# Nanobody variants against a tRNA methylthiotransferase domain

The target was the MTTase N-terminal domain of tRNA-2-methylthio-N(6)-dimethylallyladenosine synthase from Staphylococcus aureus.

Target sequence: RTFLIKTYGCQMNAHDTEVIAGILEALGYQATTDINTADVILINTCAIRENAENKVFSEIGNLKHLKKERPDILIGVCGCMSQEESVVNKILKSYQNVDMIFGTHNIHHLPEILEEAYL

Starting nanobody (VHH), numbered sequentially along the chain: DVQLVESGGGLVQPGGSLRLSCAASGFTRRPAVMSWFRQAPGKEREFIGAIGRSGRPLYYAVSEKGRFTISRDNSKNTLYLQMNSLRPEDTAVYYCAATTRVLYTEFFVIWDYWGQGTLVTVSS

Modelled complex:
């Protein structure tokens, strides 16, 4: 299985991306740069302005086509935006292609999150 | 279409036990998380606990103090609530809820699907 992490934000998000990648690699996943073949796609967000949030929502929306072609891919959202209730509620209502949402304090739960997302 | 149907409610004496069921149907994929709530007369709806597809409990509310056990049978697509040592204050309508998304957040989550509820009355 392969993964791709799209990172939006600052140096703090870059560190979280490294931690997430390390966890996925320990579980036997391999990093890929090809979004069209990735089995797990994570959007790691750190947006401090509304314009940056809208860009992230656009990116999530663009992934809807991948889900139609490959229904078994997992799409997740994490990072700073996932700690805001209004953002999470918008994702749940408007972006049905998102399978997993977790905050920055729950990165260490990623193995359990993936287990629950698969069947 | 998608339905959650609770059953097993009824009248029980204090100290008794009751097992509630919630049958899920019409889902394209099994719900990722299923949960139990209850609502006593004049009170807000109260979260009891949630369980994932693995059968591993995700969270229990502290208020039941270990008297309630949540379980799930994926082969029957059914959620269970085993209630022991029942008290009059456990009298409520018990609701089943489900979502298809895996959520690890620190705040309230919107549950996509709700059952109609089953009444549990605890009195002598």

All structures and outcomes below were computed predictions, and none was confirmed by experiment.

## 1. V109→N and D112→E

The first variant changed two CDR3 residues, replacing hydrophobic V109 with an amide and lengthening acidic D112 by one carbon. Their original contacts were unknown, because the starting nanobody could not be placed reliably on the target.

The predicted binding outlook for the pair was strongly positive, and both mutations were kept. Binder E112 lay against target L92, while binder N109 had no consistent partner. These sparse contacts did not explain so large a gain, and neither mutation could be credited alone.

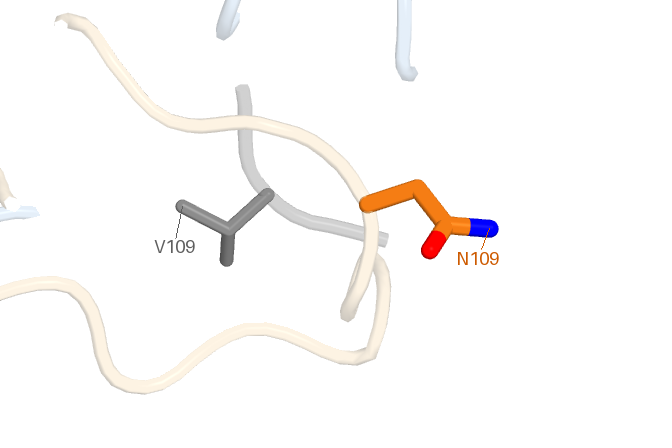
Binder V109→N, with the old binder overlaid on the new pose, the old side chain gray and the new one orange; target residues, blue in close-ups, are too distant to be drawn here. Throughout, dashed lines are the polar contacts of just the one model drawn; the description keeps to bonds found in a majority of the models.

## 2. G52→F and R101→K

In CDR2, G52 only grazed target E116. In CDR3, R101 hydrogen-bonded to the target backbone at L92, Y95 and V98 and rested against L92, Q96 and D99.

In short, binding was predicted to stay about the same, and neither mutation was kept. Binder F52 leaned on target E116, while K101 gave up the backbone bonds for a hydrogen bond to target Q96. Nearby, binder R56 gained a salt bridge with target E112, and binder R53 lost a bond to E116. Gains and losses may have offset each other.

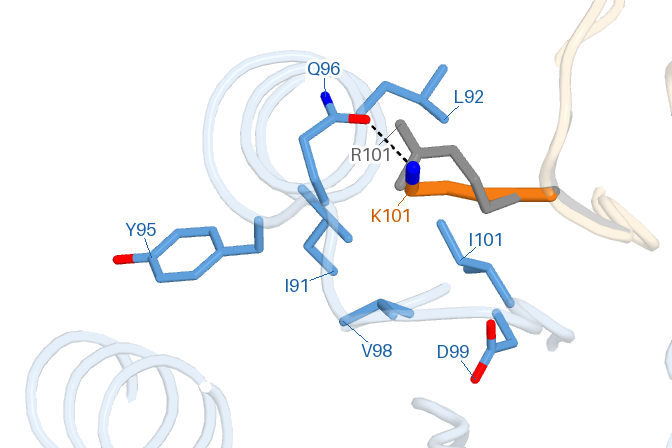
Binder R101→K beside target I91, L92, Y95, Q96, V98, D99 and I101.

## 3. V102→W

V102 in CDR3 paired its backbone with those of target D99 and I101, at the edge of a strand. It also nestled against the target helix at I113, E116 and A117.

The computed call for V102→W was that binding fell sharply, so valine stayed. Tryptophan preserved the backbone pairing and touched target M100, I113 and E116, but no longer A117. The large indole probably fitted poorly between strand and helix.

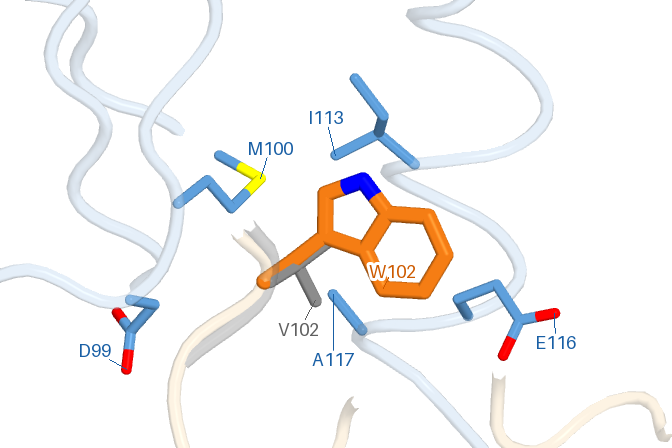
Binder V102→W beside target D99, M100, I113, E116 and A117.

## 4. R53→W, R101→K and E106→D

R53 in CDR2 hydrogen-bonded with target E116 and lay against L119. In CDR3, R101 bonded to the target backbone at L92, Y95 and V98, and E106 made only marginal contact with target H105.

This variant was annotated as probably neutral for predicted binding and was set aside. The shorter D106 hydrogen-bonded to target Q83, H105 and N106, W53 stayed on L119, and K101 bonded to Q96. Binder L103 and T105, however, lost their packing on target L92 and I101, which may have cancelled any benefit.

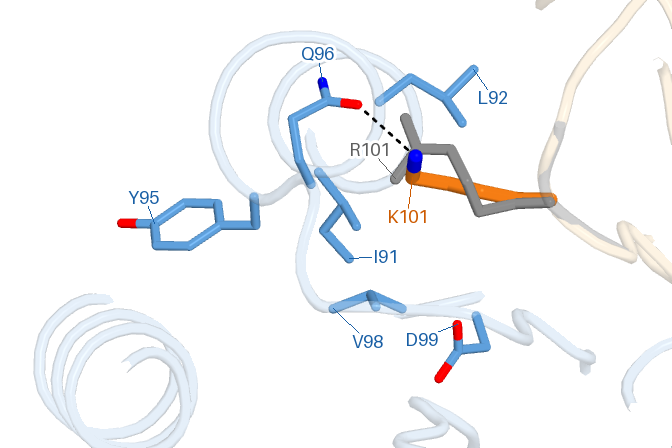
Binder R101→K beside target I91, L92, Y95, Q96, V98 and D99.

## 5. R101→L

Leucine removed the charge and side-chain hydrogen-bond donors of binder R101, which had reached the backbone of target L92, Y95 and V98.

The modelled binding outlook was negative, and the mutation was dropped. L101 packed against target L92, V98, D99, M100 and I101 but made no hydrogen bonds. Hydrophobic contact apparently could not replace a positively charged donor near backbone carbonyls and the acidic D99.

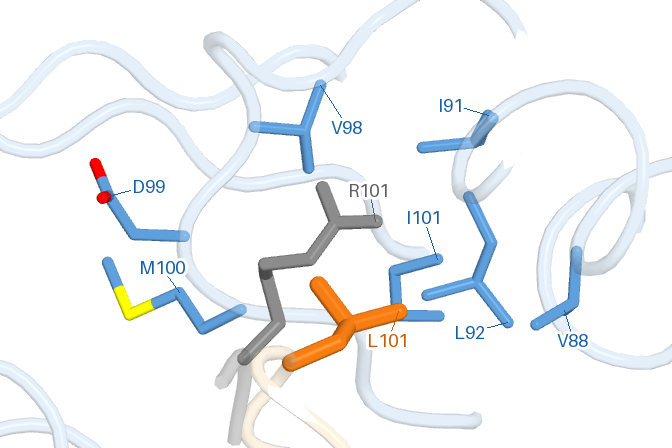
Binder R101→L beside target V88, I91, L92, V98, D99, M100 and I101.

## 6. G52→F, R101→K and E106→D

Binder G52 and E106 only brushed target E116 and H105, respectively, while R101 held its bonds to the target backbone.

The short version was better predicted binding, and this variant became the best design so far. F52 packed against target E116, K101 hydrogen-bonded to Q96 and the V98 backbone, and D106 bonded to H105 and N106.

Only E106→D separated this variant from variant 2, which suggested that the shorter acid placed its carboxylate better. The benefit seemed to depend on context, since variant 4 also carried D106 without a net gain.

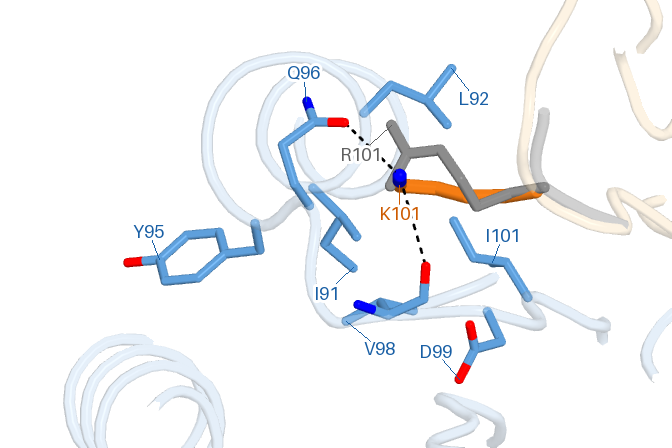
Binder R101→K among target I91, L92, Y95, Q96, V98, D99 and I101.

## 7. V102→T

Threonine exchanged one methyl of binder V102 for a hydroxyl. The valine had paired with the target backbone at D99 and I101 and touched M100, I113, E116 and A117.

The call was that predicted binding stayed flat, so valine remained. T102 kept the backbone pairing, although its packing narrowed to target I113. Set beside the tryptophan result, this suggested that a compact, branched shape mattered more than a wholly nonpolar surface.

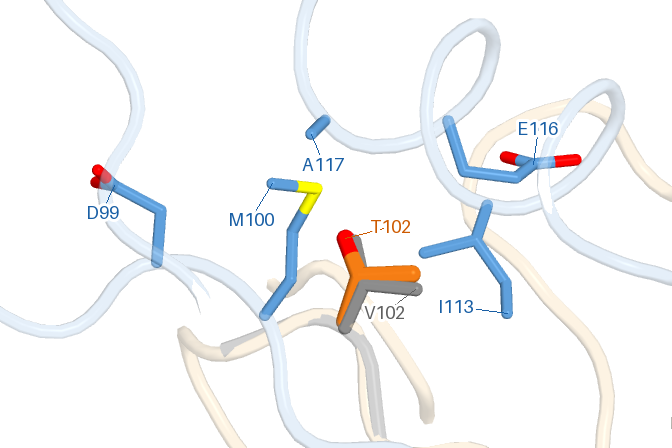
Binder V102→T beside target D99, M100, I113, E116 and A117.

## 8. F52→L, T105→M and W111→L

Binder F52 rested on target E116. In CDR3, T105 skimmed target S82, I101, F102, G103 and N106, and W111 lightly touched L92.

The annotation for this set was a probable loss in predicted binding, and none of it was kept. L52 still met target E116, L111 remained at the fringe of L92, and M105 packed against V88 and F102. Binder K101 and Y104 lost hydrogen bonds to the target V98 backbone and H109, respectively. The longer methionine may have shifted CDR3, but removing either aromatic ring could also have been responsible.

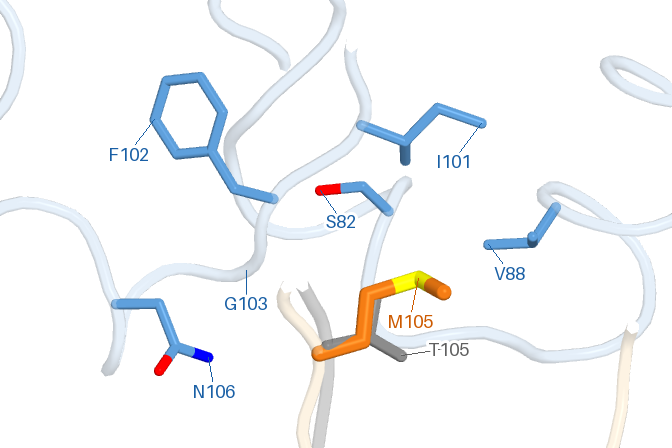
Binder T105→M beside target S82, V88, I101, F102, G103 and N106.

## 9. R53→M and E112→L

Two charged binder residues became hydrophobic. R53 had bonded to the backbone of target E116 and L119 and packed against L119, while binder E112 had lain on target L92.

The predicted binding outlook was strongly negative, and both mutations were discarded. M53 retained only the packing on L119, and L112 touched target L92 and K93. Binder R29 lost its bonds to the target A117 and L119 backbone, and binder N109 lost a bond to E85. Removing an acid near the positive K93 may have been costly, but the two mutations were not tested separately.

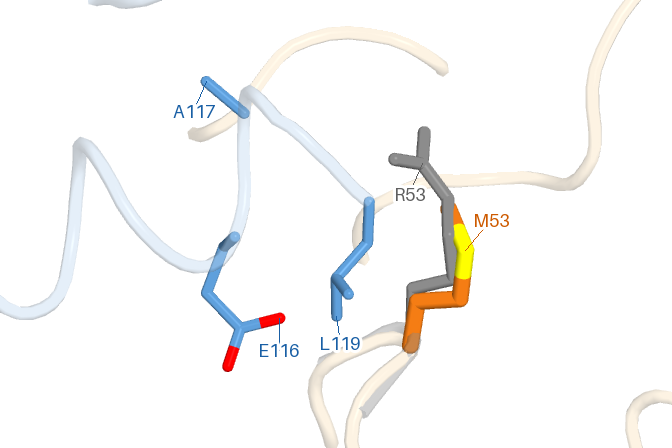
Binder R53→M beside target E116, A117 and L119.

## 10. R30→S and F107→L

R30 in CDR1 had no lasting contact with the target. F107 in CDR3 lay across target Q83, E84, E85 and V88.

In brief, little change in binding was predicted, and the best design so far stood. S30 likewise found no partner, and L107 covered the same residues as the phenylalanine. This largely polar patch did not appear to require an aromatic ring.

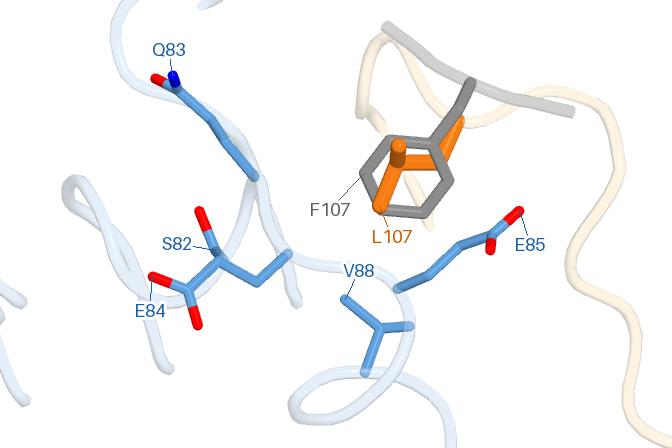
Binder F107→L beside target S82, Q83, E84, E85 and V88.

## 11. T99→L

T99, near the start of CDR3, made only glancing contact with target L92.

The computed call for T99→L was that binding rose slightly, and the mutation was carried forward. Leucine was just as peripheral to L92, but binder L103 gained packing against target V88. The effect may have been indirect, through a small adjustment of the loop.

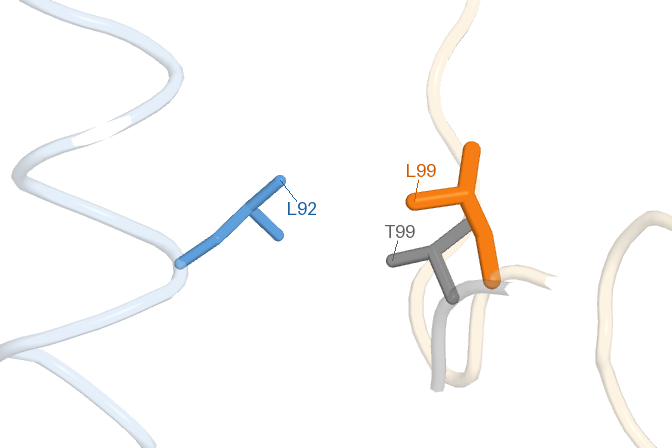
Binder T99→L beside target L92.

## 12. F107→T

A small polar residue replaced the ring of binder F107, which had covered target Q83, E84, E85 and V88.

The mutation was marked as probably neutral for modelled binding and was not adopted. T107 only just reached target Q83, while binder T105 gained packing against target I101 and F102. Either that compensated, or the ring's contacts had contributed little.

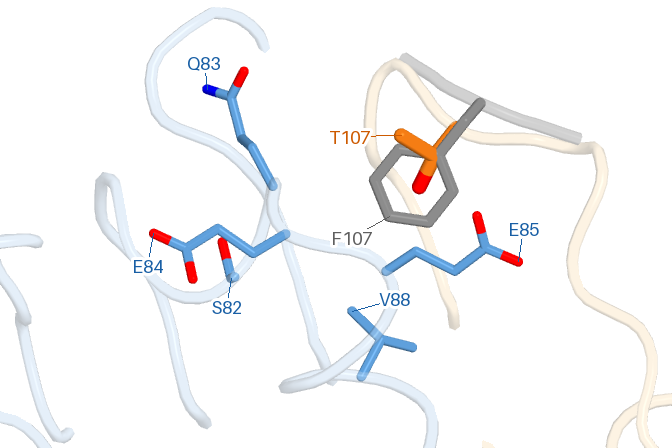
Binder F107→T beside target S82, Q83, E84, E85 and V88.

## 13. R53→W

Binder R53 sat by the end of the target's last helix, bonding to the backbone of E116 and L119 and lying against L119.

Put briefly, better binding was predicted, and the mutation was kept. W53 packed against L119 without those bonds, and binder R30 took them over. The broad indole probably suited the leucine, while the CDR1 arginine satisfied the backbone carbonyls. The same mutation had brought no net gain in variant 4, where it came with other changes and position 52 was still glycine.

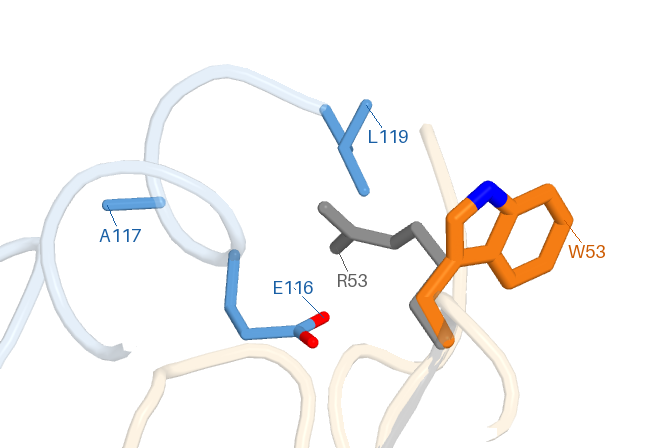
Binder R53→W beside target E116, A117 and L119.

## 14. V102→R

A long, charged side chain replaced binder V102, which had paired with the target backbone at D99 and I101 and sat among M100, I113, E116 and A117.

The variant was annotated as a much weaker predicted binder and was rejected. R102 kept the backbone pairing, touched target I113 and A117, and bonded to the E116 backbone. Binder R29 left target A117 and L119 for a salt bridge with D99, close to the like-charged K67, and binder R30 lost its bond to E116. As with tryptophan, the side chain was probably too large for the site.

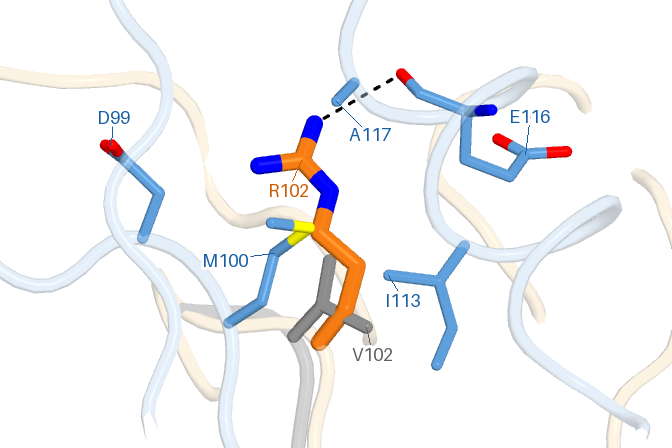
Binder V102→R beside target D99, M100, I113, E116 and A117.

## The resulting design and the target's preferences

The best design overall was variant 13, predicted to bind far better than the start and with a confidently modelled interface. It carried G52→F, R53→W, T99→L, R101→K, E106→D, V109→N and D112→E.

Final sequence: DVQLVESGGGLVQPGGSLRLSCAASGFTRRPAVMSWFRQAPGKEREFIGAIFWSGRPLYYAVSEKGRFTISRDNSKNTLYLQMNSLRPEDTAVYYCAALTKVLYTDFFNIWEYWGQGTLVTVSS

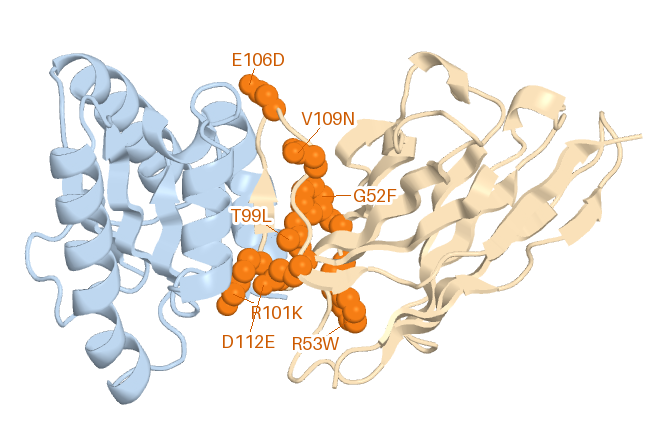
The whole final complex, with the target pale blue, the binder pale orange and the side chains that differ from the start as orange spheres.

The predictions favored a CDR3 running along the target's strand edge, with binder V102 and Y104 pairing backbone to backbone with target D99, I101 and G103. Binder position 102 needed a compact side chain, valine or threonine. Position 101 suited a positively charged donor, lysine or arginine, and position 106 favored aspartate near target H105, at least alongside F52 and K101. Binder N109 and E112, finally contacting target E85 and L92, were strongly favored as a pair. Leucine at 99 helped slightly, while position 107 tolerated smaller residues.

At the target's last helix, the favored design placed aromatic F52 and W53 against target E116 and L119, although only W53 was shown to help as a single mutation. Binder R29 and R30 bonded to the nearby target backbone, and R56 formed salt bridges with target E115 and E116.

The predictions argued most clearly against bulky residues at binder position 102 and leucine at 101. They also disfavored R53→M with E112→L, and F52→L with T105→M and W111→L, though only as combinations.